Designing a minibinder against a NIPSNAP protein

The target is a NIPSNAP protein from Rhodobacterales, possibly a single domain of it. Its site is built from helices and adjoining loops, with hydrophobic and aromatic side chains lying among polar and charged ones.

The target sequence is: MSIRLLEHMRDELIATGIVQNTPEFCHSWLGRSEGYIRVLRYHNTEPSVGTLSICSSKLGYYAARLAESNQQDHQAWGKRLAYLKALCDRAIAEQAEAVWRAPERMAV

The starting binder, 86 residues long, is: NEQEAENEQRFFDARKFLMIRLNSKLKERGASKKVRKRISDAAAAQFSKEFDALVAAGSTAPSYTFRKTYDSGERIFPVLIEVPLN

Backbone model:
Amino acid sequence: MSIRLLEHMRDELIATGIVQNTPEFCHSWLGRSEGYIRVLRYHNTEPSVGTLSICSSKLGYYAARLAESNQQDHQAWGKRLAYLKALCDRAIAEQAEAVWRAPERMAV
Amino acid sequence: NEQEAENEQRFFDARKFLMIRLNSKLKERGASKKVRKRISDAAAAQFSKEFDALVAAGSTAPSYTFRKTYDSGERIFPVLIEVPLN
């Protein structure tokens, strides 16, 4: 689920030139080593909330910067990045909800 | 230092503005994914040099006109793109 989101974002950002290659995506947008996504797929595990949060924050920053441009191409990509951010935020929320819905109870 | 970090961030921001416009123009002209990637990599490298020169010259211009011509071996791609710098 979230692995597919990361792979889709990587490929789309590279194809547009926003990111030059996979190492840049992993290092600069995820804060992880270049093999991060490959290791997740090998183990069939989800990216951490921390990784998704770094990516979401950077997507939000560039969505806002591109929205300020008077060029239609920039504005269109600003909207696209905002959409990708929303997908990351949903994945974060779903992972967080799964944690607090676990059998263990949080008493106050 | 803070000035070097600010200039690095300005560069990465400007590069993204440039790349979005460049890829859109190349796609419009029918360049394949492979050709677009090759030209984009060359443009990123060249823009890095030009940006460094702007910083060294103390430029405060709000934008930069990126002008280059790329040869794919099959076609010529003249490029003219206004890049915001701030």

All structures and binding effects here are inferred by computation, not observed in experiments. Each mutant is made from the best design so far and compared with it.

Binder F17, in the first helix, rests against target R65, L66 and H74, with a backbone hydrogen bond to H74. What happens when F17Y adds a hydroxyl to the ring? Predicted binding diminishes sharply, and no reliable bound arrangement emerges. Perhaps the rigid ring holds the hydroxyl where there is little room for it.

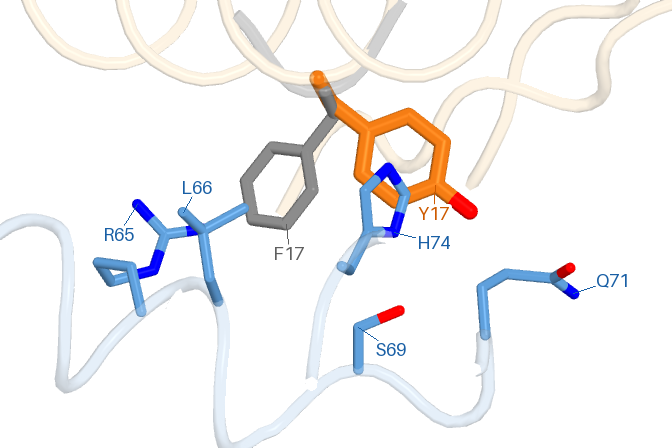
F17Y is overlaid on the earlier pose near target R65, L66 and H74, with the old side chain gray, the new one orange and target residues blue. Dashes in these pictures mark polar contacts in a single prediction; a bond that most other predictions lack is treated as absent in the text.

On the same helix, D13 hydrogen-bonds to target Y61 and Y62, lies against Y62 and forms a salt bridge with R65. How does the hydrophobic edit D13I fare? It is predicted to diminish binding greatly, leaving the binder's placement uncertain. Isoleucine cannot make those polar interactions, which probably accounts for the loss.

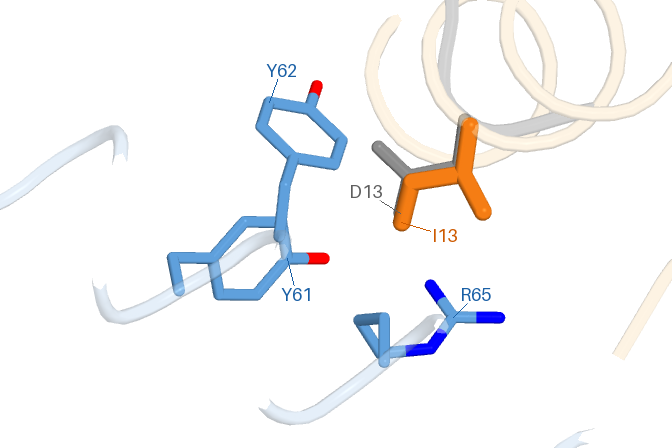
D13I is superimposed on the earlier pose beside target Y61, Y62 and R65.

What if F17Y, at the contact with target R65, L66 and H74, comes with A44Y, which replaces a second-helix alanine that grazes target Q20? Modelled binding falls steeply, with no dependable pose. F17Y does similar damage alone, so we cannot tell what A44Y contributes.

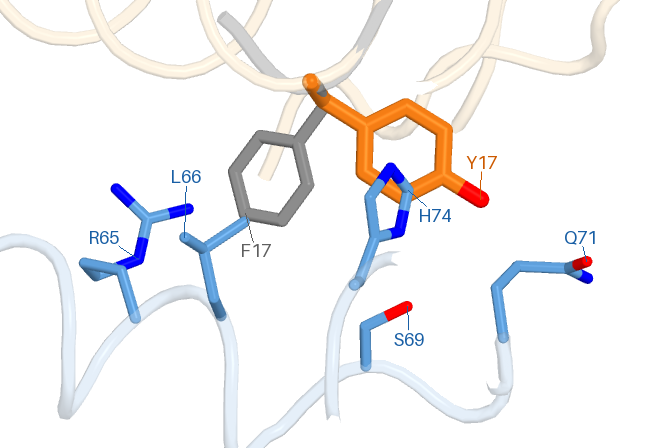
This pair's F17Y edit is placed on the earlier pose near target R65, L66 and H74.

Binder I20 nestles among target I18, L66, D73, H74 and W77. What does I20P do at this first-helix position? The edit is expected to diminish binding severely, and the complex cannot be modelled with confidence. Proline lacks the backbone hydrogen that a helix uses for bonding, so it may distort the helix as well as give up isoleucine's packing.

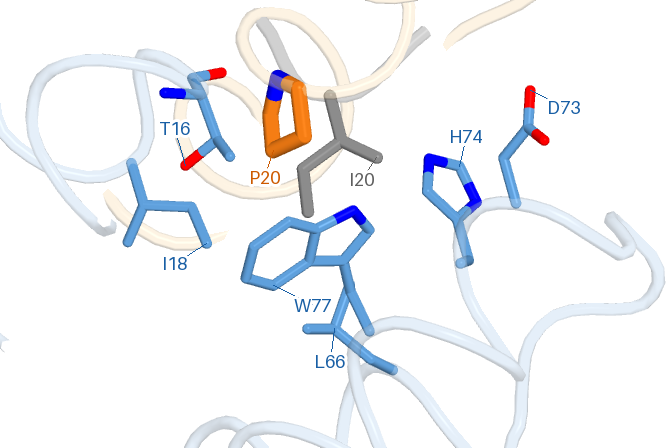
I20P is laid over the earlier pose among target I18, L66, D73, H74 and W77.

Nearby, binder K16 lies against target I18, W29 and Y62. What follows from K16R, which keeps the positive charge? Predicted binding is much diminished, and the binder has no trustworthy placement. Arginine's broad charged tip plausibly fits poorly among these hydrophobic and aromatic neighbours.

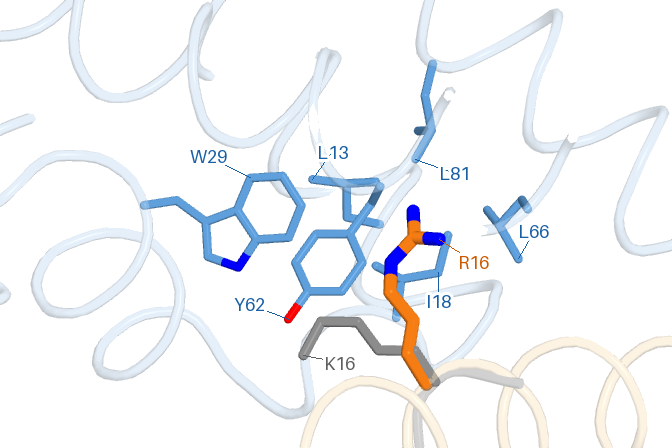
K16R appears on the earlier pose with target I18, W29, Y62 and L66.

Binder D13 bonds to the aromatic target residues Y61 and Y62, as well as to R65. How does an aromatic replacement, D13W, behave? The prediction is a large loss of binding, without a clear pose. Tryptophan removes the negative charge, and its bulk may also crowd the tyrosines.

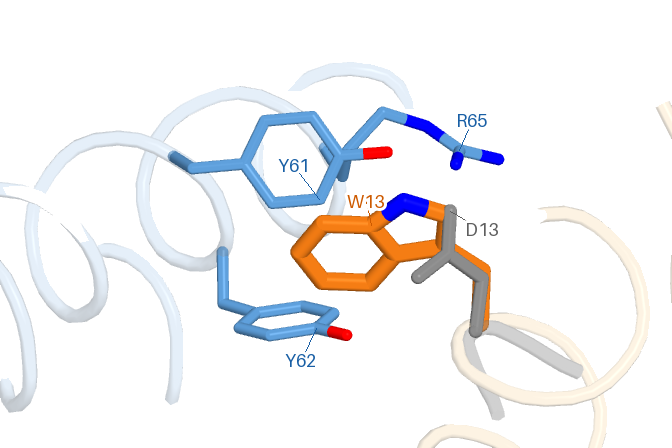
D13W is overlaid on the earlier pose next to target Y61, Y62 and R65.

Leucine is smaller than tryptophan and generally suits a helix better than isoleucine. What comes of D13L, replacing the same aspartate beside target Y61, Y62 and R65? It too is predicted to diminish binding heavily, and its pose is unresolved. The shared result suggests that the aspartate's polar bonds matter more than the shape of its replacement.

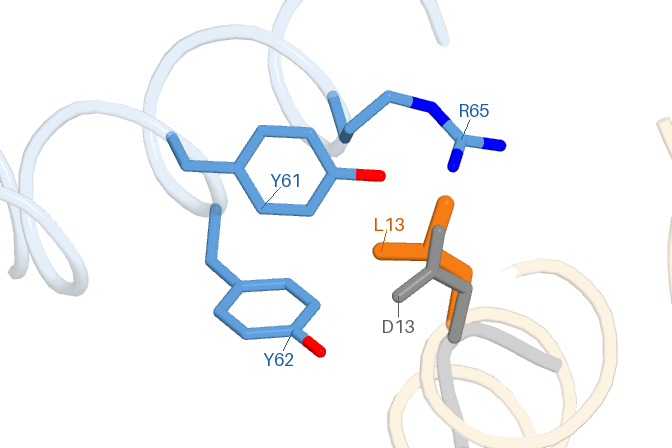
D13L is set on the earlier pose alongside target Y61, Y62 and R65.

Binder R21, in the first helix, touches target Q71, D73 and H74 and forms a salt bridge with D73. What if R21D reverses its charge while D13N neutralizes the partner of target R65? Computed binding drops greatly, and no new contacts can be trusted. Losing the salt bridges and placing an acid near target D73 could be responsible, but this mutant does not separate the edits.

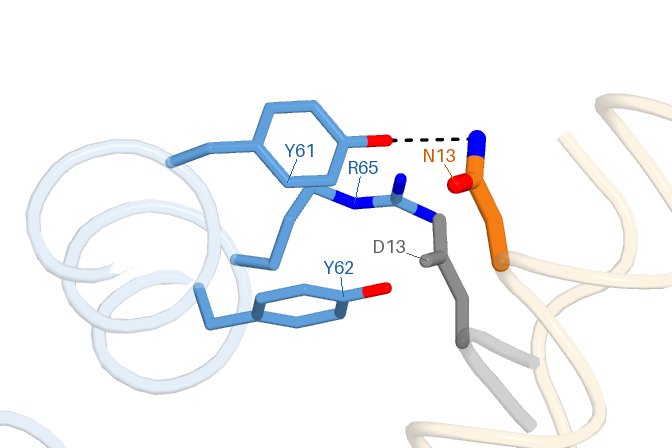
D13N is shown with target Y61, Y62 and R65.

The starting binder is still the best design so far. Neither its S40, in the second helix, nor its F77, in the second strand, keeps steady contact with the target. What do S40L and F77Y do together? They are predicted to boost binding, and both are carried forward. L40 brushes target A15, T16 and G17, binder Y77 makes no lasting contact, and binder N23 loses its hydrogen bond to the backbone of target T16. Leucine might add a little packing or steady its helix, but neither edit can be credited alone.

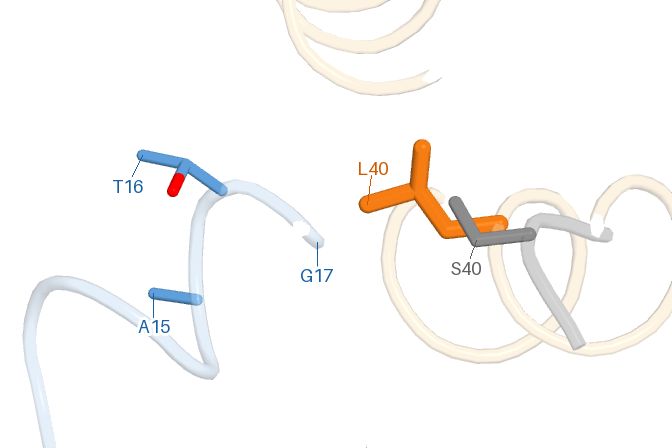
S40L is shown beside target A15, T16 and G17.

Back on the binder's first helix, Q9 hydrogen-bonds to target Y62, while F17 meets target R65, L66 and H74. What is the effect of shrinking both through Q9N and F17L? The pair is expected to diminish binding strongly, gives no convincing pose and is dropped. Asparagine may fall short of Y62, or leucine may fit poorly in the ring's place; the blame cannot be assigned.

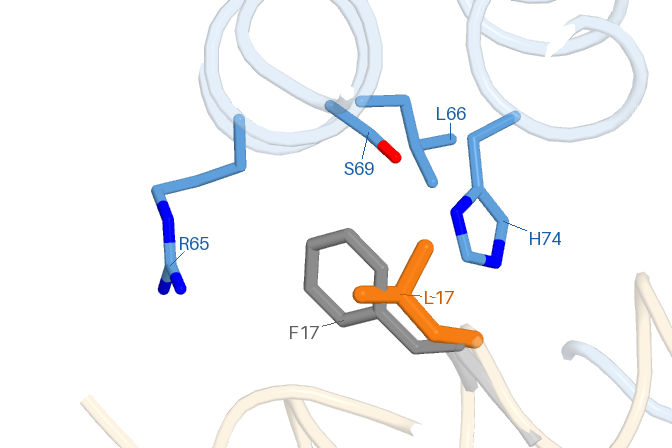
F17L is overlaid on the earlier pose near target R65, L66 and H74.

Binder S48, in the second helix, has no regular partner on the target. How does S48R fare? It boosts predicted binding greatly and joins the best design so far. R48 makes no lasting contact with the target either, and binder R21 loses a hydrogen bond to target Q71, so the contacts do not explain the gain. Arginine's greater preference for helices is one possible cause.

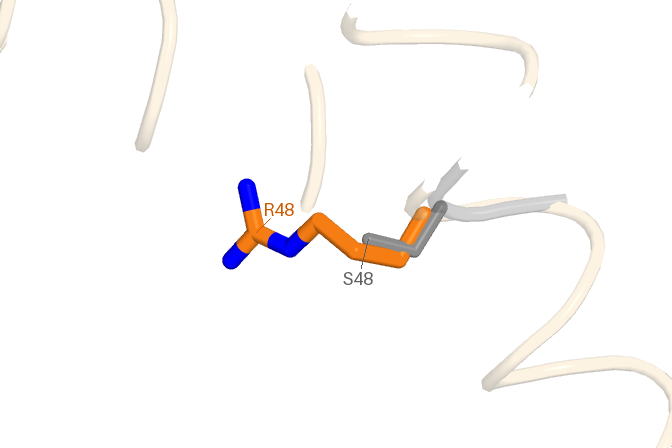
S48R is shown with no target residue near enough to draw.

Binder K16 still lies against target I18, W29 and Y62. What happens when K16V puts a short, uncharged side chain there? The edit is predicted to boost binding and is kept, alongside S40L, F77Y and S48R. V16 retains the contacts with target I18 and Y62, gives up W29 and picks up L66. Taken with the arginine result, this suggests that the patch prefers a compact hydrophobic group to a long charged one, which is costly to take out of water.

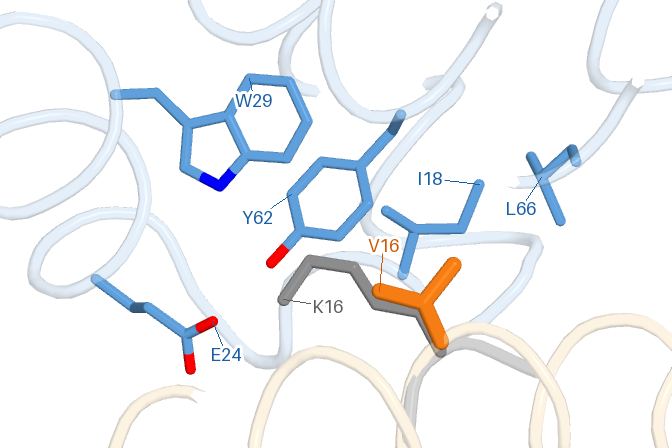
K16V is shown among target I18, W29, Y62 and L66.

In the best design so far, R21 rests against target Q71 and H74 and forms a salt bridge with D73. What does R21I do? Predicted binding stays about level, and the arginine remains. I21 still touches Q71 and H74, although the salt bridge is gone. That bridge may be worth little here, perhaps because water competes for both charges.

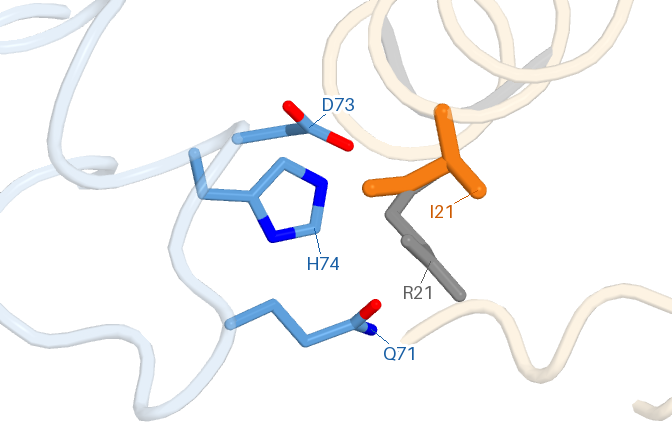
R21I appears next to target Q71, D73 and H74.

Consider again binder F17, whose ring meets target R65, L66 and H74. How does the small polar replacement F17N behave? Modelled binding is essentially unchanged, so the edit is not adopted. N17 keeps the backbone hydrogen bond and the packing with H74 but loses R65 and L66, while binder D13 gains packing against R65. The ring seems dispensable in this design. The tyrosine and leucine mutants were made from earlier designs, so they are not a direct comparison.

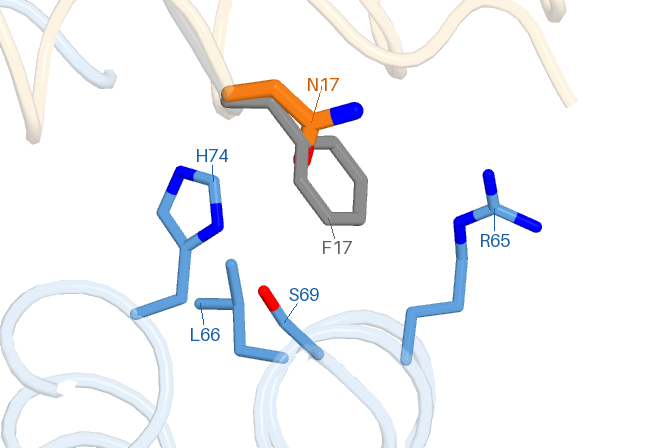
F17N is shown with target R65, L66 and H74.

On the binder's second helix, D41 only grazes target Q20. What comes of lengthening the acid with D41E? There is no appreciable change in predicted binding, and D41 stays. E41 touches Q20 just as lightly, while binder R15 loses its hydrogen bond to Q20 and binder K37 loses its bond to that residue's backbone. These bonds may contribute only modestly.

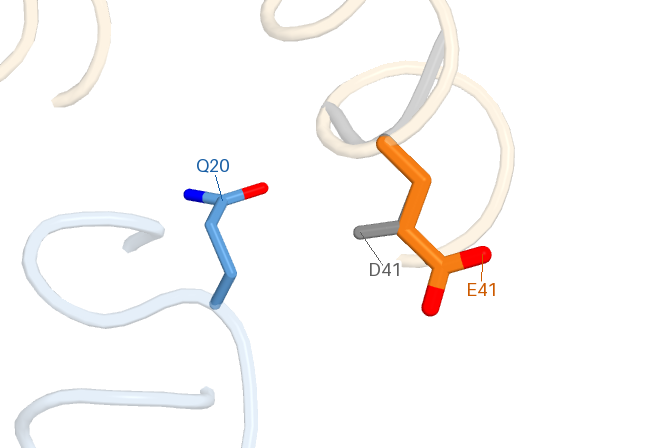
D41E is shown beside target Q20.

What if F17K puts a positive charge in place of the ring that lies against target R65, L66 and H74? Binding is expected to hold about steady, and phenylalanine is retained. K17 preserves the backbone hydrogen bond and the packing with H74 but sits near the like charge of R65, and binder K37 gains a contact with target I14. A flexible lysine may be able to ease the repulsion, adjusting in a way that a rigid tyrosine cannot.

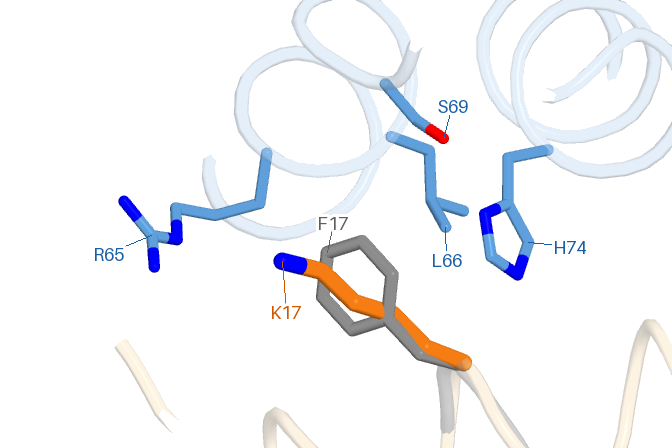
F17K appears near target R65, L66 and H74.

In the binder's first helix, F12 brushes target Y62, and K25 has no consistent target partner. What do F12Y and K25L do together? They leave computed binding much as it was, and neither is carried forward. Y12 still only brushes Y62, and L25 finds no regular contact. Both positions probably lie too far to the side of the interface for these edits to count.

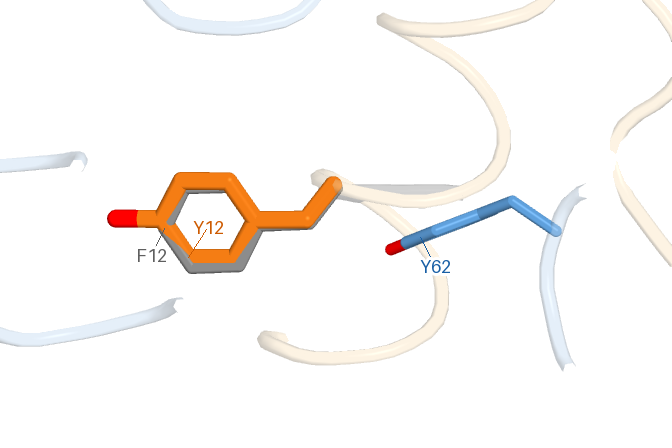
F12Y is shown with target Y62.

Binder S24, also in the first helix, touches target D73 and hydrogen-bonds to it. What follows when S24K offers that acid a positive charge? Predicted binding is about the same, so serine stays. K24 lies against D73 without the hydrogen bond or a new salt bridge, and binder R21 gains packing against D73. The lost bond and the added contact may roughly cancel.

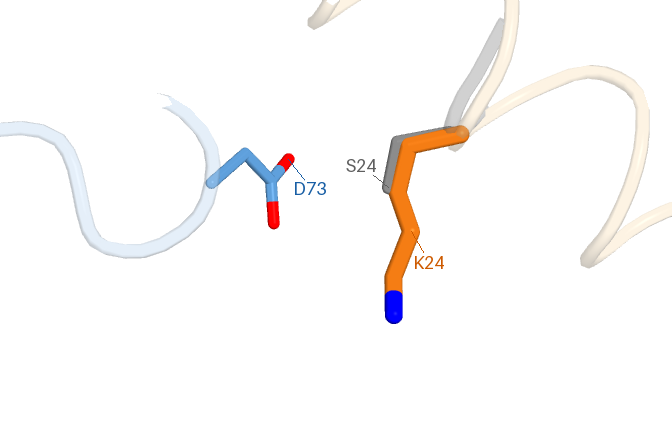
S24K is shown next to target D73.

Binder R21 touches target Q71 and H74 and pairs with the charge of D73. How does R21H fare? The prediction is neither a clear boost nor a clear loss of binding, and the edit is left out. H21 hydrogen-bonds to D73 and rests against it, while the salt bridge and the contacts with Q71 and H74 disappear. As isoleucine also suggested, this position seems able to meet the target in several comparable ways.

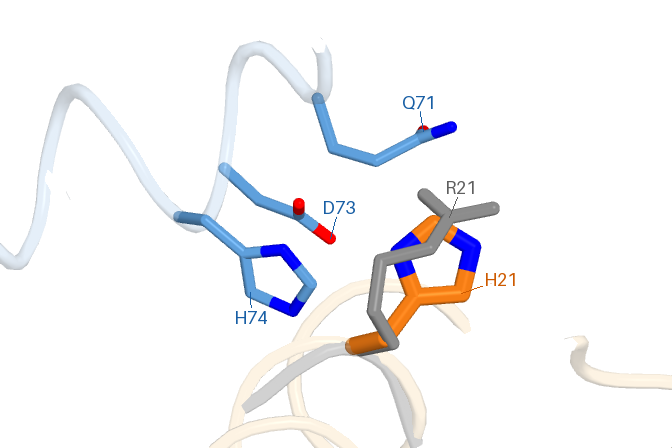
R21H appears with target Q71, D73 and H74.

The best design overall carries K16V, S40L, S48R and F77Y. It is predicted to bind far better than the starting binder, and its interface is modelled with confidence.

Its sequence is: NEQEAENEQRFFDARVFLMIRLNSKLKERGASKKVRKRILDAAAAQFRKEFDALVAAGSTAPSYTFRKTYDSGERIYPVLIEVPLN

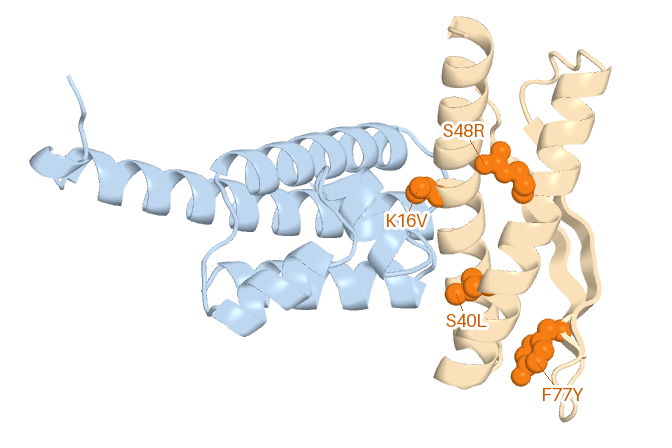
The whole final complex is shown with the target pale blue, the binder pale orange and the side chains that differ from the start as orange spheres.

What, then, does this target want from a binder? The predictions favor a helix that sets a polar anchor beside a hydrophobic patch. The anchor is an aspartate at binder position 13, bonded to target Y61, Y62 and R65. At position 16 they favor compact valine against target I18, Y62 and L66, and at position 20 the best design keeps isoleucine, reaching target I18, L66 and W77. Around this core, binder Q9 bonds to target Y62 and binder R15 pairs with target E24, though neither is edited on its own. The predictions also favor R48, and L40 together with Y77, although these binder residues touch the target lightly or have no regular contact with it.

In the best design, position 17 accepts asparagine or lysine in place of phenylalanine, position 21 accepts isoleucine or histidine, and position 24 accepts lysine, all without a predicted gain. The edits to avoid, judging by predictions on earlier designs, are hydrophobic replacements at 13, arginine at 16, tyrosine at 17 and proline at 20, along with the pairs D13N with R21D and Q9N with F17L.